# Reading an antibody interface, one step at a time

The starting design is an antibody Fv with no reliably predicted position on its target, the SH3 domain-binding glutamic acid-rich-like protein from Sedentaria. Every structure and outcome here is computed, and none has been measured.

Target sequence: MVIKVYVSLVSGNVLMKVKQEHIRRILDVKKIPYEEIDLASPMCKEEKKFMQEKLKMAEEDLPALPPQIFKDKEHRGDYDGFFHALEAEELYSYLDIDVPKHEVEYIRKLESHRA

Starting design: VH: EVQLVQSGAEVKKPGASVKVSCKASGYDFKFSYIYWVRQAPGQGLEWIGEILIDSSYTNFNEKFKSRATLTVDTSTSTAYLELSSLRSEDTAVYYCARGRPFKYWGQGTLVTVSS VL: DIQMTQSPSSLSASVGDRVTITCKASQNIRNYLAWFQQKPGKAPKGLIYSASKLQSGVPSRFSGSGSGTDFTLTISSLQPEDFATYYCQQYGSNPRTFGQGTKVEIK

Predicted complex (target, then binder):
Amino acid sequence: MVIKVYVSLVSGNVLMKVKQEHIRRILDVKKIPYEEIDLASPMCKEEKKFMQEKLKMAEEDLPALPPQIFKDKEHRGDYDGFFHALEAEELYSYLDIDVPKHEVEYIRKLESHRA
Amino acid sequence: EVQLVQSGAEVKKPGASVKVSCKASGYDFKFSYIYWVRQAPGQGLEWIGEILIDSSYTNFNEKFKSRATLTVDTSTSTAYLELSSLRSEDTAVYYCARGRPFKYWGQGTLVTVSS
Amino acid sequence: DIQMTQSPSSLSASVGDRVTITCKASQNIRNYLAWFQQKPGKAPKGLIYSASKLQSGVPSRFSGSGSGTDFTLTISSLQPEDFATYYCQQYGSNPRTFGQGTKVEIK
């Protein structure tokens, strides 16, 4: 099982670059394995086609811009979804991956603080 | 536990600047945002902007963008809001916040602008 | 900017009453809606995020519902400590915006 982050590294969009870098830093620090797919790379034509087809067929209301996050072939969401999951401390369930051992006790404390 | 402790009340004259500090402590994911919100006396809440702690990337409410500066000192875990060209309508309690959409709030800093 | 309109602006209720506050967004914000409680002289306190998810430590008598443009905060059995002003906030689009507030007074 592999987390894939579809990005565009040559985009002139400053906000897009910040979002992509933020996802990368969080995944790196949390030691979550992932593969970054640069849609601007000529070597990624098949990945670009996959993402365009997947998002076109699933899209109902909004254009699908990088970054986009997948687990294997299942779309997990965009930056807004990722960040809201991070802020809600639900990132691991959002990505559909196991909670790392070093965070299990912390997650238990959060769950025990419910009213 | 997460705490946000803000600097003390300030009295300023029109045209001056003010710098409010917000020191974070407790369990801390350094990849979160610090949010800034204000509340004029007897009024509702108004979002000023946000800063991403580890990169200093900022987003502003356009209303404040020309007069507001957000900074972070990561060595002291302290965020700063500086608001310049103060007017009487800038009299408000200024709050910092962080966590699951604004779960944790500072105690507030009253800024009074009067001639 | 996305305007957030709360209804009612104020209400009076008795302990034990069911209280409902609504919040309407001028554009679709999906479920990026939070609710806050503020008591006089205090900082706001988060209650609900993602429209319906309860913040940790918040009593279960609070609940949120809705998506898109229409949202509701419900207090199932009002308690004396619940008199406060309640705000909704959208965080689906920049700038983040708050409703004007709903003051809940206990008779």

Numbering is sequential along each chain. Antibody residues are marked VH or VL, and unmarked residues belong to the target. Each step is compared with the parent sequence, the best design so far.

## 1. VH F29D + VL Y32D

What happens when aspartates replace two aromatic residues, in CDR-H1 and CDR-L1, that have no established contacts?

Predicted binding is weaker. The antibody still has no dependable pose, and the two mutations cannot be judged separately.

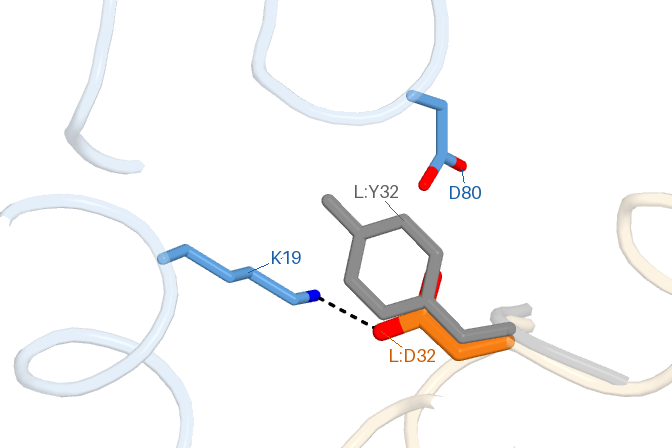
VL Y32D with target K19 and D80, showing the old side chain in gray, the new one in orange and target residues in blue. Throughout, dashed lines are the polar contacts of just the one model drawn; the text counts only contacts that most of the models share.

## 2. VH Y57S + VL K53I

Neither the CDR-H2 tyrosine nor the CDR-L2 lysine has a known partner. How does the design fare with a small serine and a nonpolar isoleucine in their places?

The pair brings a predicted loss. Placement remains uncertain, so no contact can account for it.

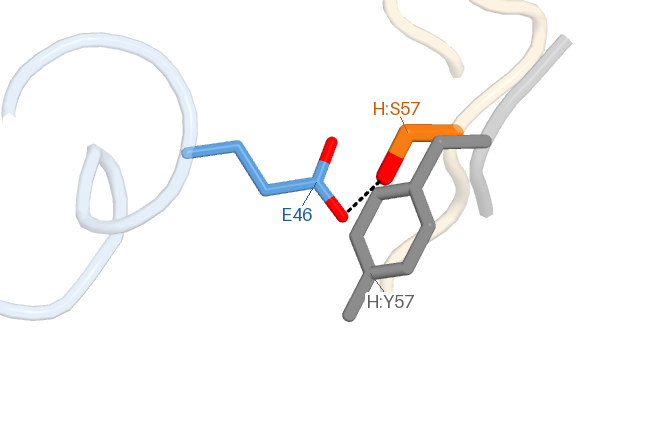
VH Y57S with target E46.

## 3. VL R30Y

What comes of exchanging a CDR-L1 arginine, whose contacts are unknown, for tyrosine?

This is predicted to be harmful. A flexible positive side chain gives way to a neutral ring, but no trustworthy pose shows why that matters.

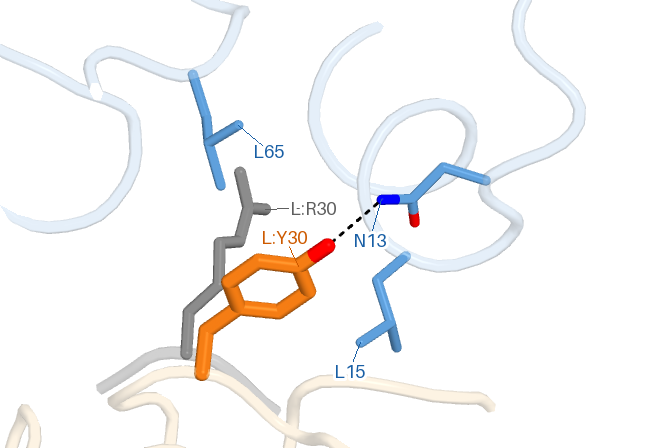
VL R30Y with target N13, L15 and L65.

## 4. VH K30T

This CDR-H1 lysine has no defined contacts either. How does a short, uncharged threonine compare?

Predicted binding weakens. The complex stays unsettled, leaving the cause open.

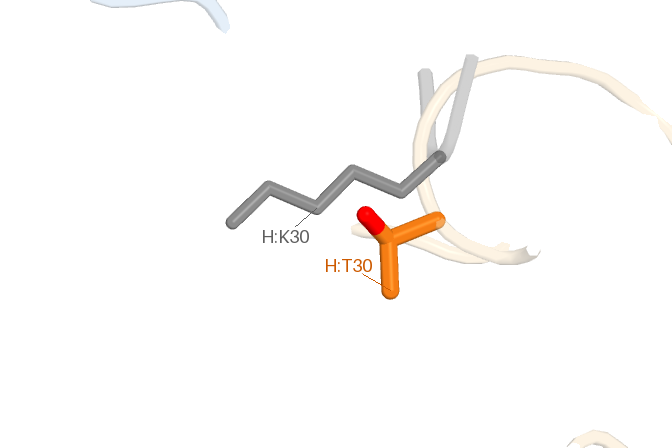
VH K30T, with no target residue near enough to draw.

## 5. VH Y57I + VL Y32L

What if two tyrosines without assigned partners, in CDR-H2 and CDR-L1, both become branched aliphatic residues?

Together they give a predicted loss. Both positions give up a ring and a hydroxyl, and no reliable interface appears.

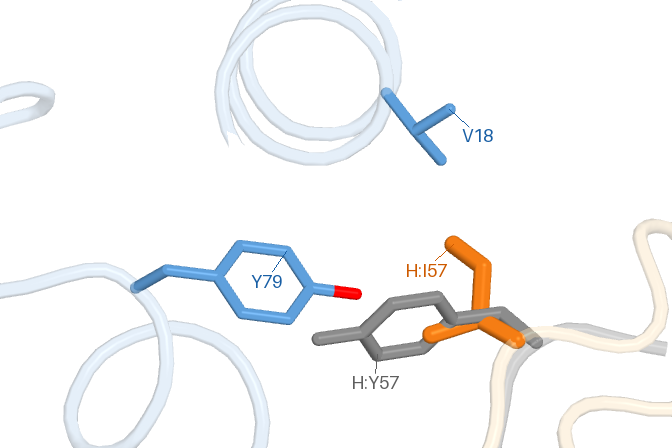
VH Y57I with target V18 and Y79.

## 6. VL Y32L

How does the CDR-L1 leucine do alone, replacing the same unplaced tyrosine?

It too is predicted to be harmful, with the pose still uncertain. This mutation may therefore have contributed to the loss in step 5.

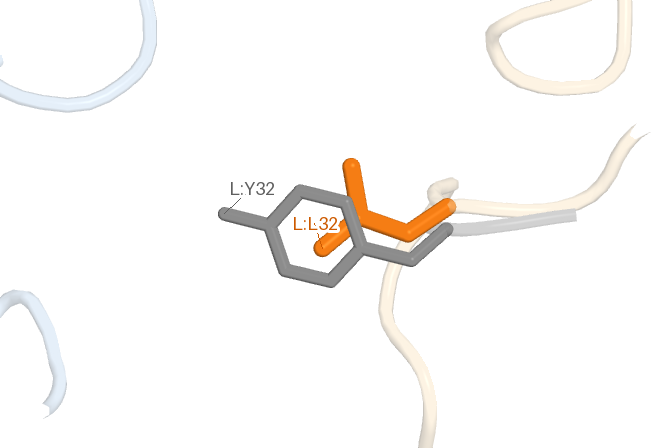
VL Y32L, with no target residue within drawing range.

## 7. VH L52N

No contact can yet be assigned to this CDR-H2 leucine. What does a polar asparagine of similar size do?

Predicted binding is weaker. Nonpolar character may matter here, though there is no firm pose to confirm it.

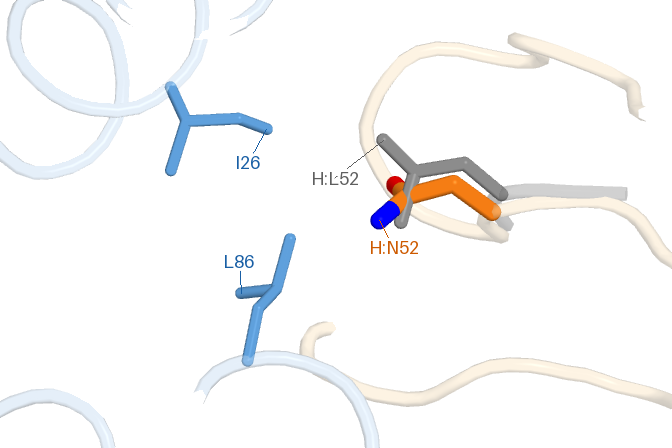
VH L52N with target I26 and L86.

## 8. VH P101I

A proline with no known target contact restricts the CDR-H3 backbone. What follows when isoleucine replaces it?

The result is a predicted loss. Proline may help shape the loop, but the placement is too doubtful to tell.

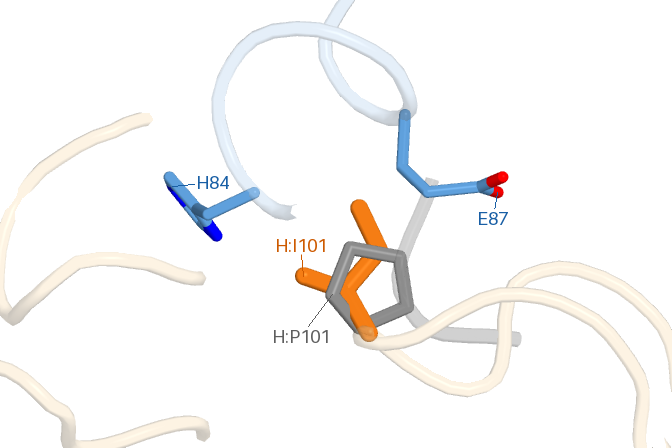
VH P101I with target H84 and E87.

## 9. VL Y32I

The CDR-L1 tyrosine still lacks a defined partner. How does isoleucine, which branches closer to the backbone than leucine, perform here?

Predicted binding is again weaker, and no clear pose forms. Neither aliphatic replacement suits this parent sequence.

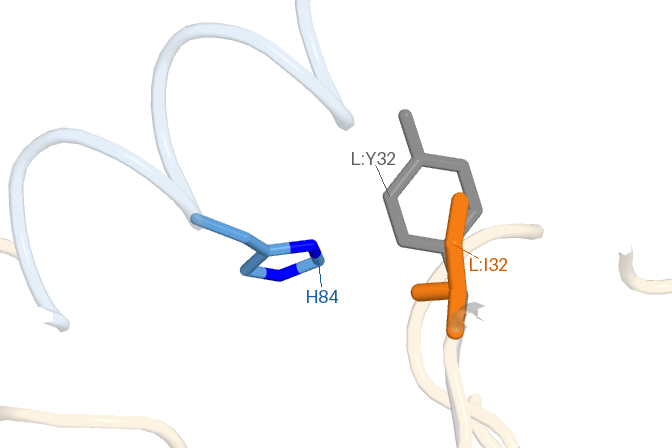
VL Y32I with target H84.

## 10. VH Y27M

What is the effect of a flexible methionine in place of a CDR-H1 tyrosine with no established contacts?

It is predicted to be harmless, with no real benefit and no settled pose. The starting design remains the parent sequence.

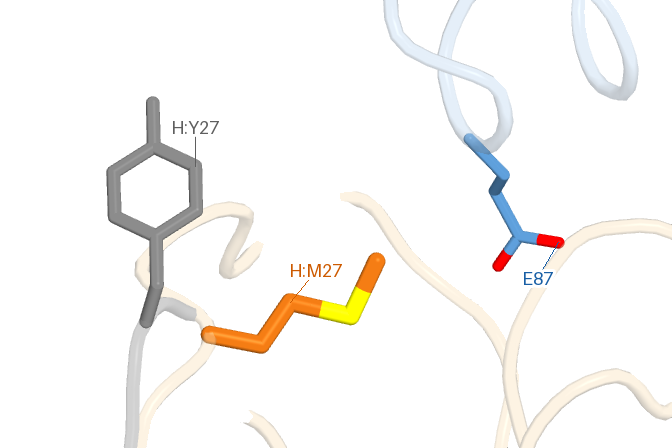
VH Y27M with target E87.

## 11. VH Y33W

Another CDR-H1 tyrosine has no identifiable partner. What happens when it becomes the larger tryptophan?

Predicted binding is stronger, and the antibody now takes a well-defined position. VH W33 lies against V18 and F83 and hydrogen-bonds to Y79. Its broad indole ring probably anchors the complex by covering nonpolar helical surface while offering an NH for hydrogen bonding. The mutation joins the parent sequence.

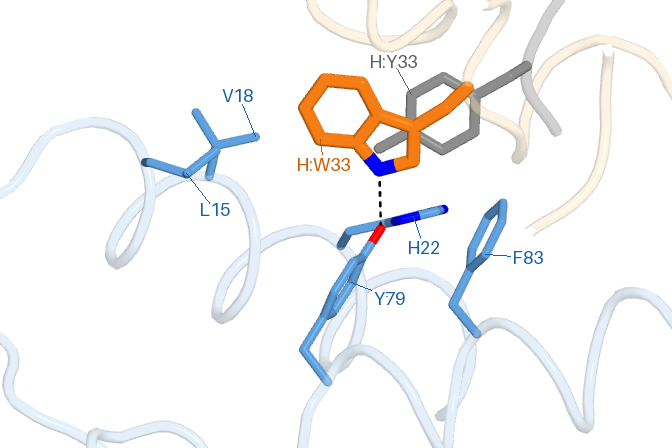
VH Y33W with target L15, V18, H22, Y79 and F83.

## 12. VH Y57H

In the new pose, VH Y57 rests on V14, L15 and V18. How does histidine's ring serve in its place?

The swap is predicted to be harmful, and the defined pose disappears. A smaller, more polar ring probably covers this hydrophobic patch less well. Serine and isoleucine here also accompanied losses, though each came with a second mutation.

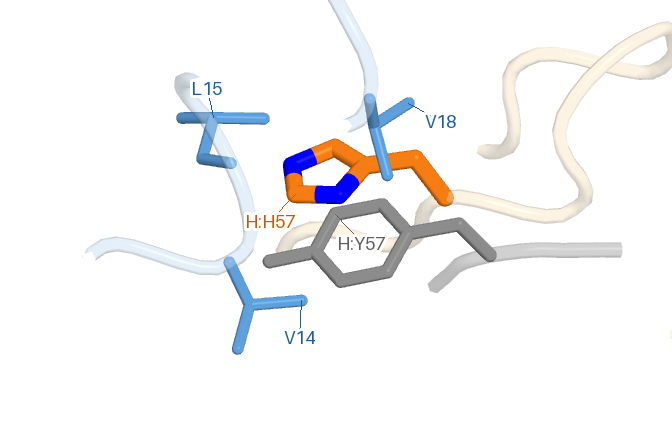
VH Y57H laid onto the parent's pose, with target V14, L15 and V18.

## 13. VH S32P

This CDR-H1 serine only grazes F83 and E87. What does proline do here?

It causes a large predicted loss, and the antibody can no longer be placed reliably. Such light contacts hardly explain that. More likely, proline's rigid ring and missing backbone NH disturb the loop right beside VH W33.

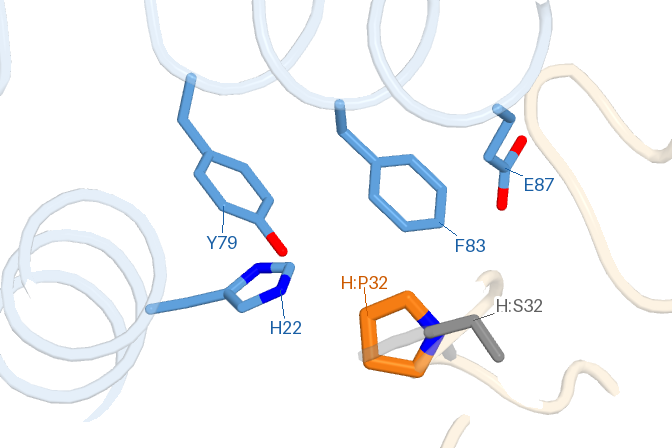
VH S32P with target H22, Y79, F83 and E87.

## 14. VH R100H

In CDR-H3, VH R100 forms a salt bridge with D80, leans on F83 and hydrogen-bonds through its backbone to H84. It also lies near the positively charged K19. How does histidine compare?

Predicted binding is much stronger. VH H100 sits against D80, F83 and H84, hydrogen-bonds to D80 and keeps the backbone bond to H84. The pose shifts, and VL R30 loses a salt bridge with D78 while gaining a hydrogen bond to the P63 backbone.

A compact, mostly neutral ring probably fits better and relieves repulsion from K19, which would outweigh the lost salt bridges. VH R100H is carried forward.

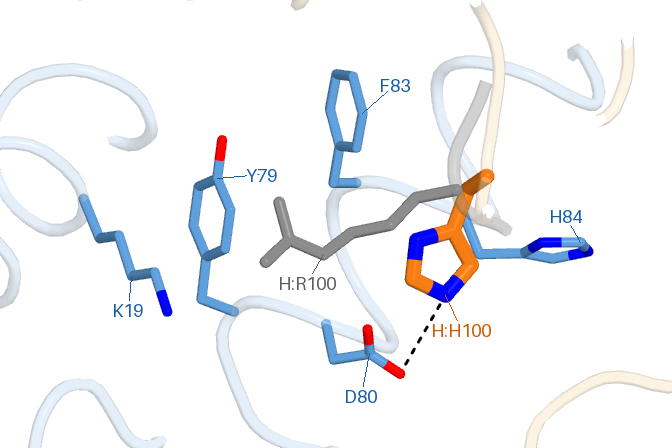
VH R100H with target K19, Y79, D80, F83 and H84.

## 15. VH L52R

VH L52 now lies against H22. What happens when a long, charged arginine takes over?

A large predicted loss follows. VH R52 touches V18 and H22 and hydrogen-bonds to the V18 backbone, but it brings its charge close to R25. Elsewhere, VH F31 gains contact with R25 and VL R30 loses its bond to P63.

Repulsion probably outweighs the added contacts. Since neutral asparagine also did poorly in step 7, the position may prefer a nonpolar side chain as well.

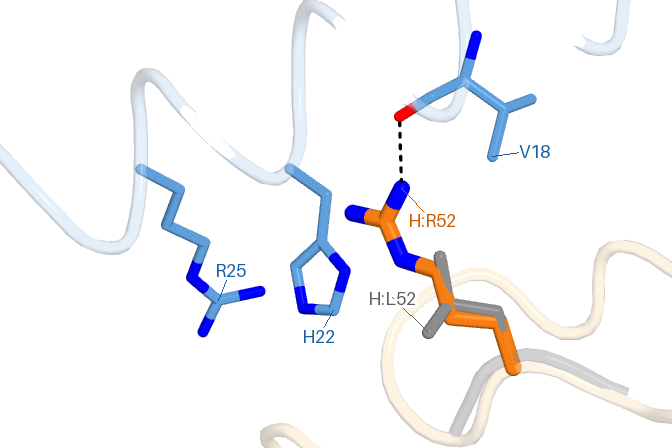
VH L52R with target V18, H22 and R25.

## 16. VH G99H

This CDR-H3 glycine just brushes E87. What changes when it gains a histidine side chain?

Predicted binding stays about the same. VH H99 rests on E87 and hydrogen-bonds to its backbone, but those contacts may only offset the cost of displacing water or losing glycine's backbone freedom. The parent sequence keeps glycine.

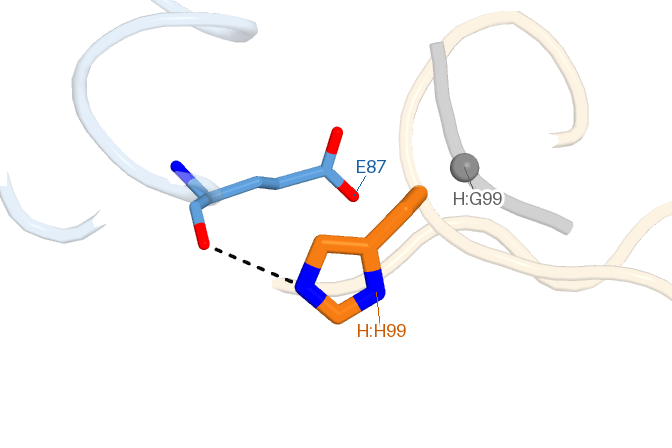
VH G99H with target E87.

## 17. VL R30Y + VL Y32K

In CDR-L1, VL R30 touches L62 and hydrogen-bonds to the backbones of L62 and P63. VL Y32 hydrogen-bonds to D78 and lies against D80. What happens when the first becomes tyrosine and the second lysine?

The pair gives a predicted gain. VL Y30 spreads over D61, L62 and P63, while VL K32 touches P63 and forms salt bridges with D78 and D80. VL N31 gains contact with D61, including a hydrogen bond between their backbones, and VL K53 pairs with E60. VH H100 loses its hydrogen bond to D80.

The likely benefit is a positive charge between two aspartates and a ring against the neighboring target loop, though neither mutation can take the credit alone. VL R30Y was predicted to be harmful in step 3, so its effect may depend on the lysine or on the pose established since. Both mutations are kept.

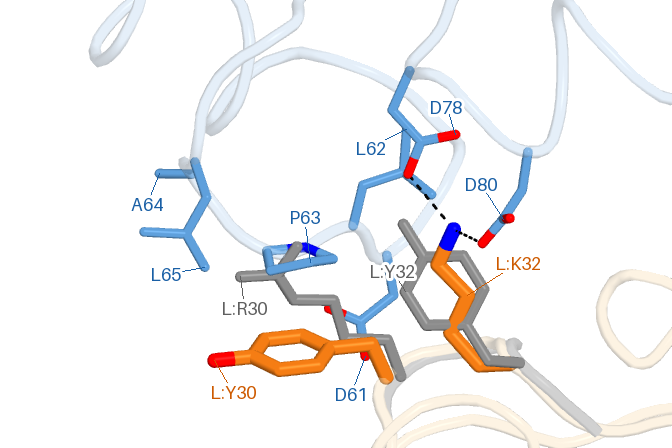
VL R30Y + VL Y32K with target D61, L62, P63, D78 and D80.

## What this target wants

The best design carries VH Y33W + VH R100H + VL R30Y + VL Y32K. It has a confidently modelled interface, and its predicted binding is much stronger than at the start.

Final design: VH: EVQLVQSGAEVKKPGASVKVSCKASGYDFKFSWIYWVRQAPGQGLEWIGEILIDSSYTNFNEKFKSRATLTVDTSTSTAYLELSSLRSEDTAVYYCARGHPFKYWGQGTLVTVSS VL: DIQMTQSPSSLSASVGDRVTITCKASQNIYNKLAWFQQKPGKAPKGLIYSASKLQSGVPSRFSGSGSGTDFTLTISSLQPEDFATYYCQQYGSNPRTFGQGTKVEIK

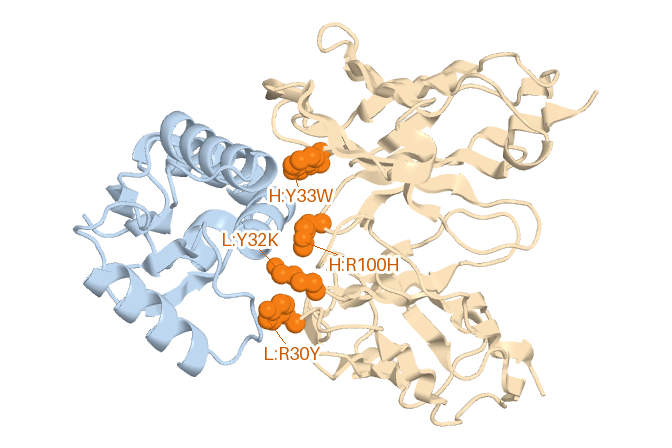
The whole final complex, with the target in pale blue, the antibody in pale orange and side chains that differ from the start as orange spheres.

On the target's helices, the predictions favor rings and nonpolar side chains. These are tryptophan at VH 33 against Y79 and F83, tyrosine at VH 57 over V14, L15 and V18, leucine at VH 52 against H22, and histidine at VH 100 beside D80, F83 and H84.

At the acidic loops, they favor tyrosine at VL 30 along D61 to P63, together with lysine at VL 32 facing D78 and D80. Further salt bridges join VL K53 to E60, VH D54 to R25 and VH R98 to E87. VH F31 covers I26 and V29, and framework residues VL Y49 and VL S67 hydrogen-bond to H84 and D61. None of these supporting residues was tested alone.

The predictions argue against positive charge near K19 or R25, proline at VH 32, and more polar replacements at VH 52 or VH 57. Extra contacts appear to help only when their charge and shape suit the surface they meet.